The target is a YolD-like family protein from Bacillus cereus. The site spans a helix bearing acidic, basic and aromatic side chains, together with neighbouring strands and the turn between them.

Target sequence: MSDNFIPRGRGMQKFLAFASMPEQFDGIRQLLQEQTKIDKPILDEQQKEEIERVLWQALRAQCEGDLYYFQAGYIHHEIVTIQRIDGQNQKILTTDTFQFKHWFSFDDIVNFHIST

The binder is a nanobody, whose framework supports the loops CDR1, CDR2 and CDR3.

Starting sequence: QVQLQESGGGLVQAGGSLRLSCAASERTFDISAMGWFRQGPGKEREFAAAIRLLSGRTYYADSVKGRFTISRDNDKNTVYLQMNSLKPDDTAVYYCAAATGFLYGGYEPADEYDYWGQGTQVTVSS

Co-folded model of the target and the binder:
């Protein structure tokens, strides 16, 4: 946890000089959050096929699954039940543990596992 | 119930092009794939092309690869087959098909598909 926050090398030297301002500035926090963002993962065709296979299995079984999706520079995790698969629009409808419904684009899905 | 309706068939000279359409009802959330099969005179029905709707992944028979392109309309429950560089051997009745659920080992077996259209004739003259 702590090691993931601390930059290394010459970047650290410059950052410390800039950070002589108070630590709780929202601008500094936003800058550090931008530095931890990742690029959207690129899935190969085998990975996409496996996700699709498990999505169809979960829809049929009406069981909970672990959904991992990319949004705004981060991979997010939610426990969901699959309610619909809309192949035409390439999206899925889920219900979360609070019974809220959400549509997810298949293109944003990084992984999906049925919960055991 | 899924209803499939093909259109776009006709007569065309060798080397020409046709675009087939297959419309499905808008209440087809559980359709995983759509495909095209064809049956030439005196021949058995054979696989031509398929598209998996959620991922958009496409599959082609070797006999049409590079000449045919399957695609879908983002705004309608419609799948297209663009047929280029047509040959007399492409003469057939072309059938649209749709599958429910995941297709594990293949898109080529006709028995993997649950719904079928009535077919549209494509005739390629010399």
């Amino acid at each position: 946890m702590s090691d993931n926050f601390i930059p290394r090398g010459r970047g650290m030297q410059k950052f410390l000089a800039f950070a002589s301002m108070p630590e709780q500035f929202d601008g500094i926090r936003q800058l550090l959050q931008e530095q931890t963002k990742i690029d959207k993962p690129i899935l190969d065709e085998q990975q996409k096929e496996e996700i699709e296979r498990v999505l169809w299995q979960a829809l049929r079984a009406q069981c909970e699954g672990d959904l991992y999706y990319f949004q705004a520079g981060y991979i997010h995790h939610e426990i969901v039940t699959i309610q619909r698969i809309d192949g035409q629009n390439q999206k899925i409808l889920t219900t979360d543990t609070f019974q809220f419904k959400h549509w997810f684009s298949f293109d944003d899905i990084v992984n999906f596992h049925i919960s055991t | 119930q899924v209803q499939l309706q093909e259109s776009g068939g006709g007569l065309v000279q060798a080397g020409g092009s046709l675009r087939l359409s297959c419309a499905a009802s808008e209440r087809t959330f559980d359709i995983s794939a759509m495909g095209w099969f064809r049956q030439g005179p005196g021949k058995e029905r054979e696989f031509a092309a398929a598209i998996r709707l959620l991922s958009g992944r496409t599959y082609y028979a070797d006999s049409v690869k590079g000449r045919f392109t399957i695609s879908r309309d983002n705004d309608k429950n419609t799948v297209y087959l663009q047929m280029n560089s047509l040959k007399p051997d492409d003469t057939a009745v072309y059938y649209c098909a749709a599958a429910t659920g995941f297709l594990y080992g293949g898109y080529e077996p006709a028995d993997e598909y649950d719904y079928w259209g009535q077919g549209t004739q494509v005739t390629v003259s010399s």

Residues are numbered sequentially along each chain, not by an antibody scheme. All structures and binding effects here are inferred by computation rather than observed. Each trial mutates the baseline, the best design so far, and is compared with it.

## Trial 1: D30Y, L54N

Problem: What do D30Y in CDR1 and L54N in CDR2 do?

Solution: Predicted affinity falls sharply, and the baseline stays. The variant cannot be placed reliably. In the baseline, binder D30 rests against target W56, and binder L54 sits among target I85, I92 and F106. Polar asparagine probably suits that greasy pocket poorly, though either mutation could be responsible.

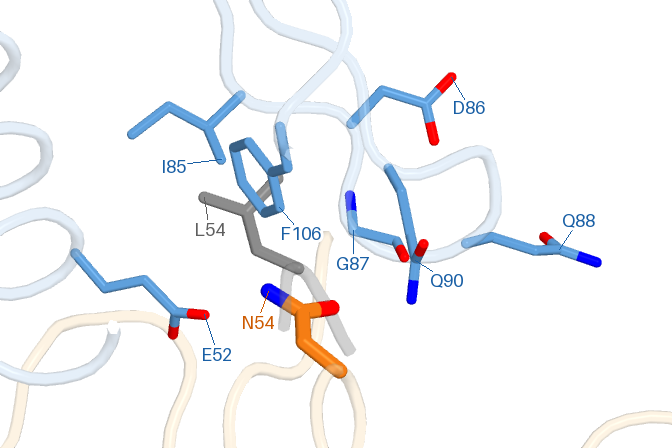
L54N near target E52, I85, Q90 and F106, with the old side chain gray, the new one orange and target residues blue. Here and below, any dashes link polar atoms that lie close in one sampled model; the text follows the consensus of the predictions, so the two can differ.

## Trial 2: F29L, D30S, L53F, S55G

Problem: How do F29L and D30S in CDR1 fare alongside L53F and S55G in CDR2?

Solution: They are predicted to be neutral and are not kept. Binder positions 29 and 30 loosen their contacts with target R84, D86 and W56. Binder G55 lacks serine's hydrogen bond to target E52, but it and binder F53 gain backbone hydrogen bonds to target Q90. Gains and losses may cancel.

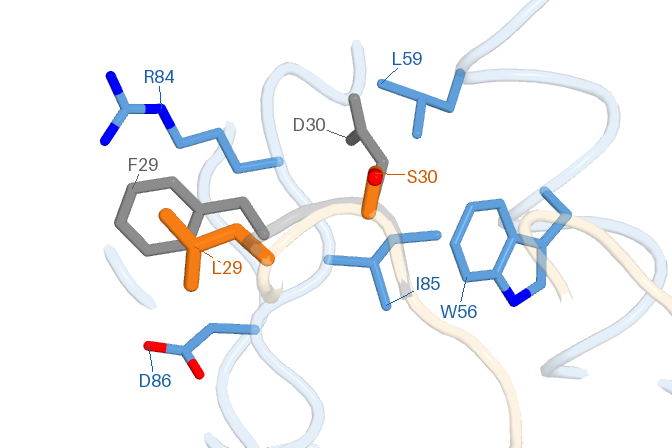
D30S and F29L beside target W56, R84, I85 and D86.

## Trial 3: R52A

Problem: What happens when R52A shortens a CDR2 side chain?

Solution: The variant comes out ahead in the prediction and becomes the baseline. Binder R52 forms salt bridges with target E49 and E52, whereas alanine only grazes the latter. Lost contacts do not explain a gain. Perhaps confining arginine and stripping away its water costs more than the bridges repay.

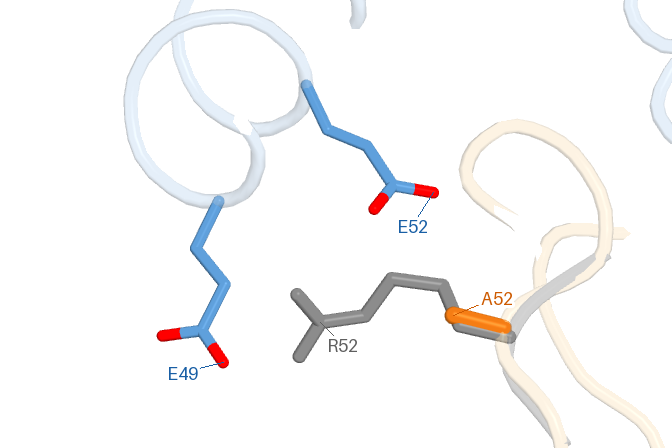
R52A beside target E49 and E52.

## Trial 4: D30G, S32G, R57G, D111S

Problem: What comes of D30G and S32G in CDR1, R57G in CDR2 and D111S in CDR3?

Solution: Predicted affinity rises, and all four are carried forward. R57G removes salt bridges to target E45 and E49, and S32G reduces contact with target W56. Binder position 30 remains marginal, and 111 has no lasting contact either way. The contacts do not account for the gain, though glycines may let the loops settle more easily.

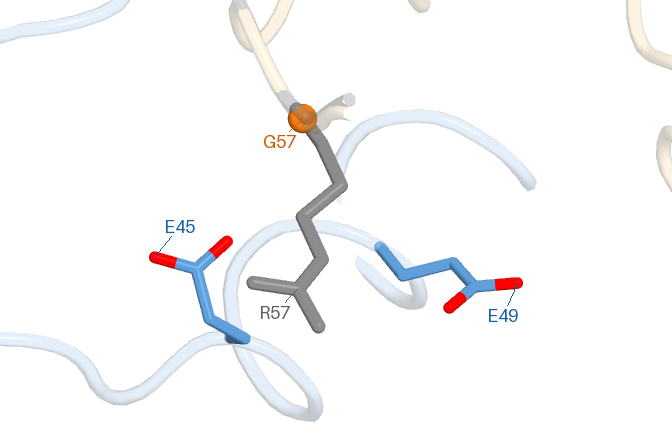
R57G beside target E45 and E49.

## Trial 5: G32S, A52L, T100R, F102Y

Problem: How does enlarging side chains across the loops with G32S, A52L, T100R and F102Y turn out?

Solution: The variant is predicted to bind worse and is dropped. Binder S32 and L52 press against target W56 and E52 respectively, while binder R100 finds no steady partner. Target E49 loses contact with binder position 102 but gains a hydrogen bond from binder Y59. Crowding at binder position 52 is possible, but no mutation is isolated.

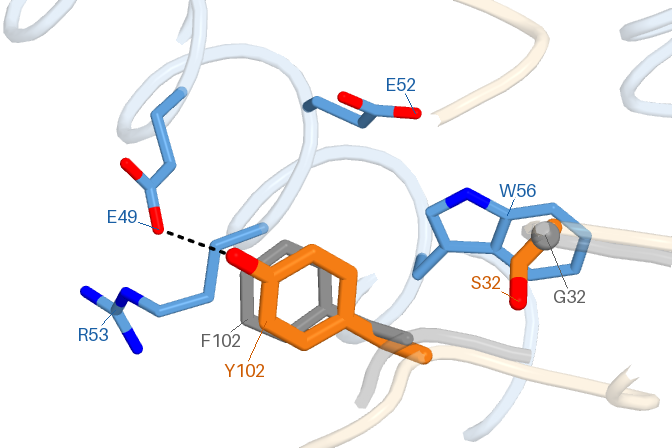
F102Y and G32S with target E49, E52, R53 and W56.

## Trial 6: I31A, L54Y, S55L, F102Y

Problem: What follows from I31A in CDR1, L54Y and S55L in CDR2, and F102Y in CDR3?

Solution: The set comes out far behind in the prediction, with no dependable binding arrangement. Tyrosine may be too bulky for the pocket holding binder L54, and S55L removes the hydroxyl that bonds to target E52. The other mutations, both near target W56, could also contribute.

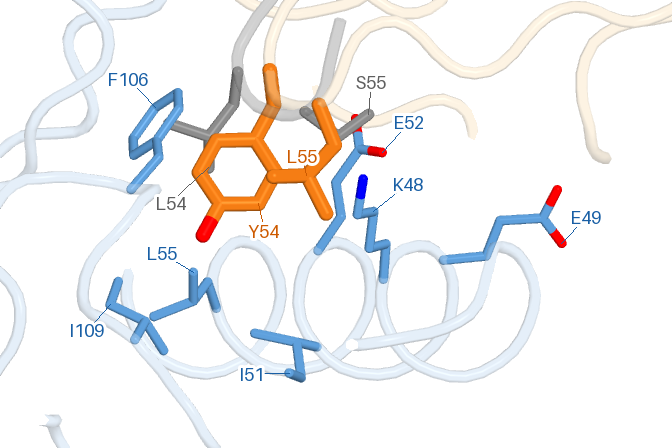
L54Y and S55L among target K48, E52, L55 and F106.

## Trial 7: F29Y, S55N, G101F, Y104W

Problem: Do F29Y and S55N, joined by G101F and Y104W in CDR3, help or hurt?

Solution: They are predicted to be strongly deleterious, and the binder's placement becomes uncertain. In the baseline, binder F29 lies against target R84 and D86, binder S55 against target F106, and binder G101 near target W56, while binder Y104 hydrogen bonds to target R60. Every replacement is larger, so crowding is plausible.

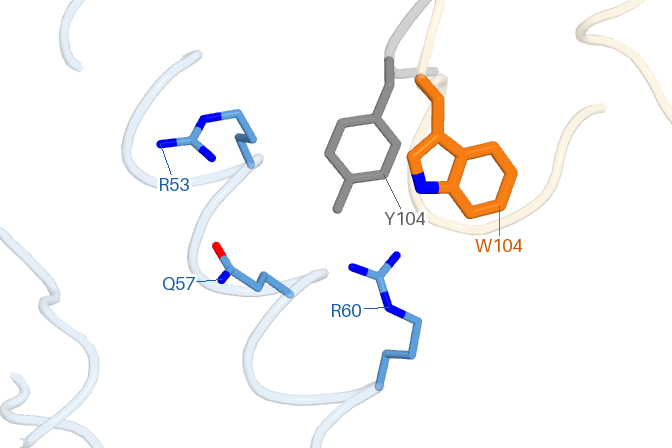
Y104W near target R53, Q57 and R60, with the variant laid onto the earlier design's pose.

## Trial 8: A52F, F102N

Problem: What if A52F adds a ring to CDR2 while F102N removes one from CDR3?

Solution: Predicted affinity falls steeply. Binder F102 lies across target E49, E52, R53 and W56, whereas asparagine only brushes the tryptophan. Binder F52 gains contact with target E52. Losing the ring's broad cover of the helix is a likely cause, though the added bulk in CDR2 may also matter.

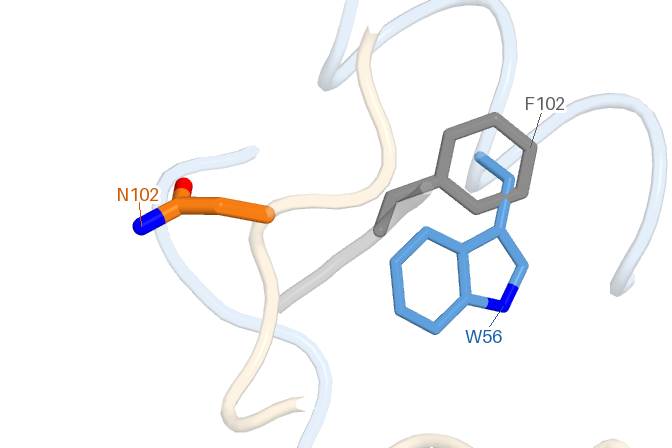
F102N beside target W56, with the old binder laid onto the new pose.

## Trial 9: F102Y, L103P

Problem: How do the adjacent CDR3 mutations F102Y and L103P fare?

Solution: The pair is predicted to be beneficial and joins the baseline. Binder Y102 keeps a ring against target E52, R53 and W56. The backbones of binder L54 and S55 gain hydrogen bonds to target E52, and binder Y59 bonds to target E49. Binder P103 has no stable target contact but may stiffen the loop. F102Y also appears in losing trials, so it cannot take the credit alone.

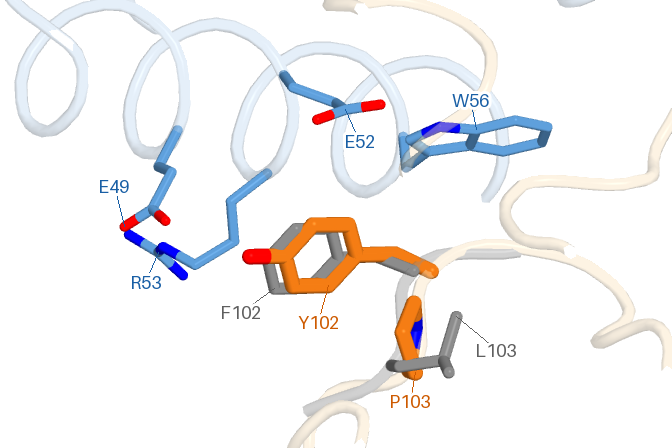
F102Y and L103P with target E49, E52, R53 and W56.

## Trial 10: R27K, L54F

Problem: What is the effect of R27K in CDR1 with L54F in CDR2?

Solution: The variant is predicted to bind much worse. Binder position 27 makes no persistent contact either way, which points toward L54F. The ring reaches target L55 and I109 but gives up leucine's contacts with target I85, Q90 and I92. The pocket seems to select for shape as well as hydrophobicity.

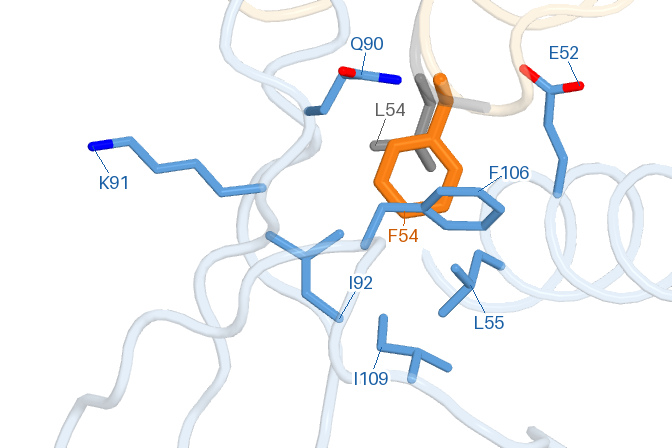
L54F among target E52, L55, Q90, I92, F106 and I109.

## Trial 11: G32S, Y104F

Problem: Where do G32S in CDR1 and Y104F in CDR3 leave the design?

Solution: It comes out level in the prediction, so the baseline stays. Binder F104 loses tyrosine's hydrogen bond to the backbone of target Q57 but lies against target R53, Q57 and R60. Binder S32 regains contact with target W56. The ring at binder position 104 may matter more than its hydroxyl.

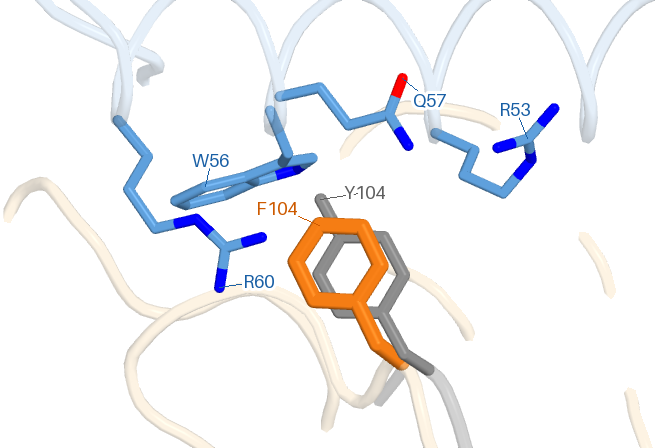
Y104F with target R53, W56, Q57 and R60.

## Trial 12: Y59R

Problem: What does a positive charge from Y59R in CDR2 do?

Solution: Predicted affinity holds about steady, and the mutation is not kept. Binder Y59 touches and hydrogen bonds to target E49, and arginine substitutes a salt bridge. The glutamate appears about equally well served by either partner.

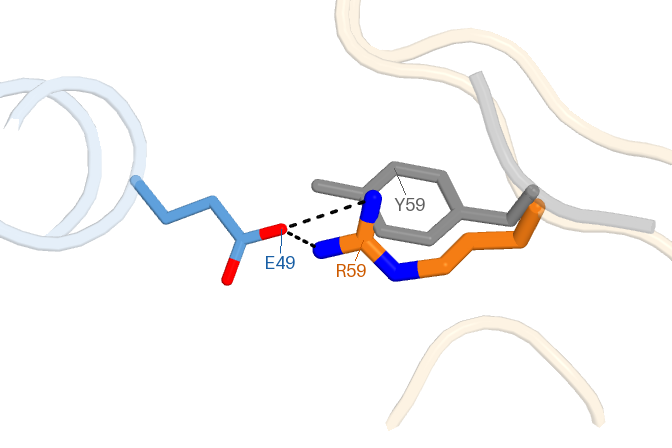
Y59R beside target E49.

## Trial 13: I31L

Problem: Does moving a side-chain branch with I31L in CDR1 matter?

Solution: The mutation is predicted to be neutral, leaving the baseline unchanged. Both side chains only skim target W56, so their shape probably counts for little. Binder Y59 loses its packing against target E49 without evident cost.

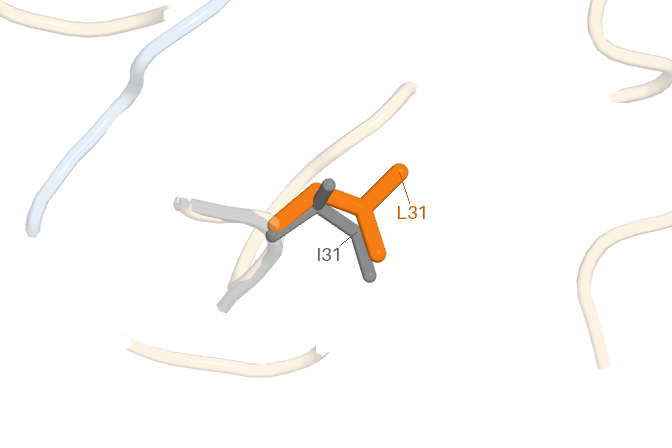
I31L, with no target residue near enough to be drawn.

## Trial 14: G57S

Problem: What happens when G57S gives a CDR2 glycine a small polar side chain?

Solution: The variant is predicted to bind about as well and is not adopted. Binder S57 gains a hydrogen bond to target E45, while binder S55 loses its backbone bond to target E52. The exchange may be roughly even.

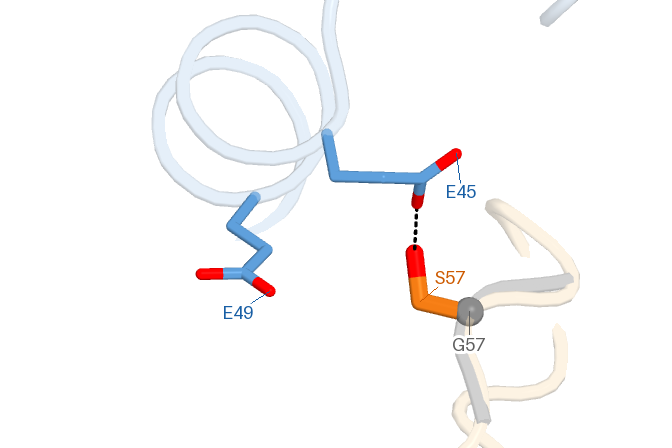
G57S beside target E45 and E49.

## Trial 15: S55D

Problem: How does CDR2 respond to S55D?

Solution: Predicted affinity falls drastically, and no trustworthy pose emerges. Binder S55 hydrogen bonds to target E52 and fits against target F106. Aspartate is larger, lacks serine's donor hydroxyl and would put a negative charge beside the glutamate. Repulsion and poor fit are both plausible, and here a single mutation is responsible.

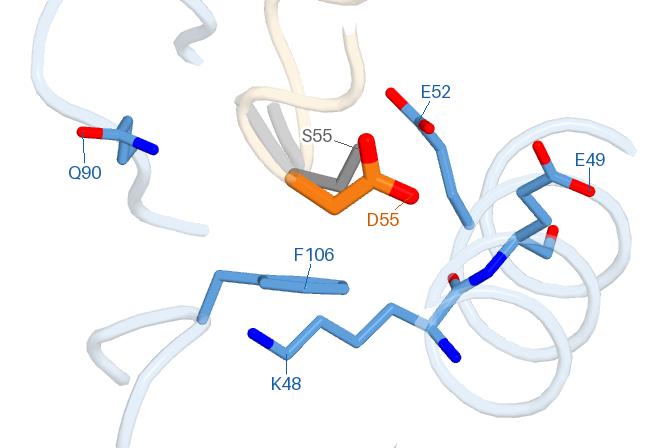
S55D near target K48, E49, E52 and F106, with the variant laid onto the earlier design's pose.

## Trial 16: L54K, S55L

Problem: What results from pairing L54K with S55L in CDR2?

Solution: The pair lands far behind in the prediction, without a reliable model of the complex. Lysine would bring a charge among target I85, I92 and F106, while binder L55 would offer target E52 no side-chain hydrogen bond. Either mismatch could explain the loss.

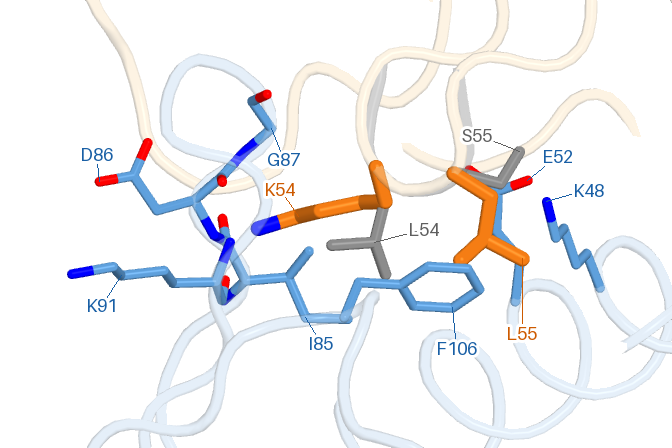
L54K and S55L near target E52, I85 and F106, with the variant laid onto the earlier design's pose.

## Trial 17: F29I, Y104F

Problem: How does F29I in CDR1 combine with Y104F in CDR3?

Solution: The combination is predicted to be neutral and is not kept. Binder I29 preserves the contacts with target R84 and D86, suggesting that a ring is optional there. Binder F104 again loses the hydrogen bond to target Q57 but spreads over target R53, W56, Q57 and R60.

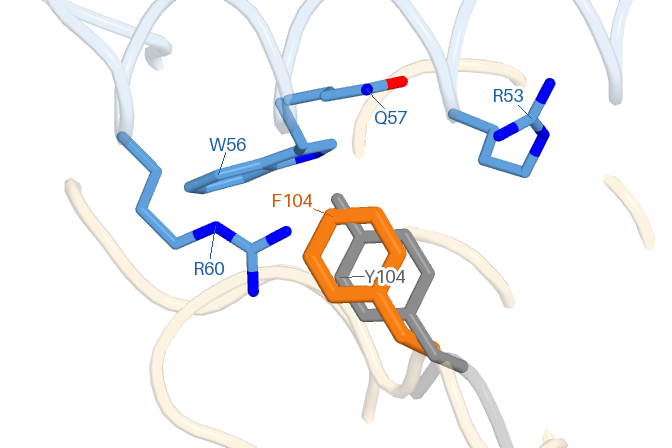
Y104F beside target R53, W56, Q57 and R60.

## Trial 18: L54P, Y104F

Problem: What if Y104F is paired with L54P in CDR2?

Solution: The variant is predicted to bind far worse. Y104F is tolerated in other pairings, so L54P is the likelier cause. Proline still meets target I85 and F106 but loses target I92 and the backbone hydrogen bond to target E52. Its short reach, rigidity and missing backbone NH could all contribute.

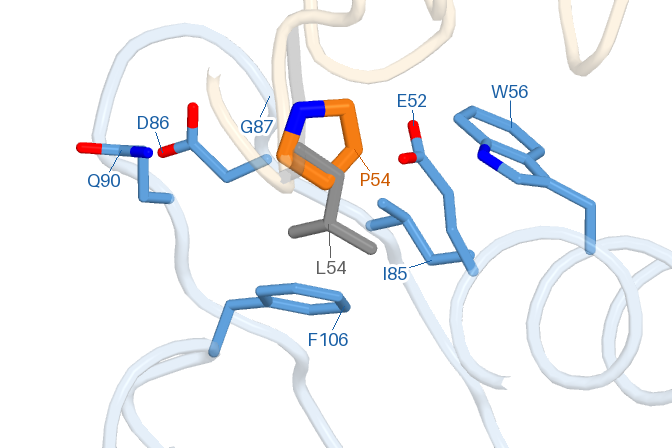
L54P among target E52, I85, G87, Q90 and F106.

## The final design

The best design is that of trial 9, which comes out far ahead of the start in the prediction and has a confidently modelled interface. It carries D30G, S32G, R52A, R57G, F102Y, L103P and D111S.

Final sequence: QVQLQESGGGLVQAGGSLRLSCAASERTFGIGAMGWFRQGPGKEREFAAAIALLSGGTYYADSVKGRFTISRDNDKNTVYLQMNSLKPDDTAVYYCAAATGYPYGGYEPASEYDYWGQGTQVTVSS

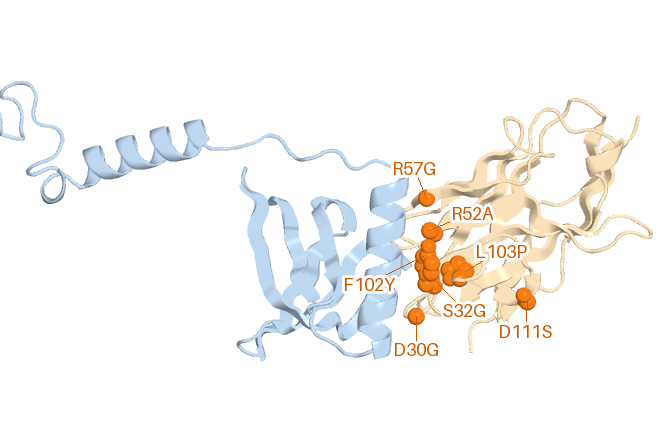
The final complex, with the target pale blue, the binder pale orange and side chains that differ from the start as orange spheres.

## What this target wants

The predictions favor leucine at binder position 54, nestled among target I85, I92 and F106, with its backbone bonded to target E52 and Q90. Next to it they favor the small binder S55, which hydrogen bonds to target E52, although glycine is tolerated in one combination.

Along the target helix, they favor aromatic rings at binder positions 102 and 104, covering target E52, R53, W56 and R60. The hydroxyl of binder Y104 appears optional. Binder position 29 accepts phenylalanine or isoleucine against target R84 and D86, and binder position 59 accepts tyrosine or arginine opposite target E49. The binder's framework adds hydrogen bonds through R72 and N77, which no trial tests.

The predictions also favor alanine over arginine at binder position 52, and a small residue suffices at 57, so salt bridges to the acidic patch are not automatically worth having. They argue against a negative charge at binder position 55. With less certainty, because the mutations come in groups, they also argue against bulk there, against losing the ring at binder position 102, and against polar, charged, aromatic or proline replacements for binder L54.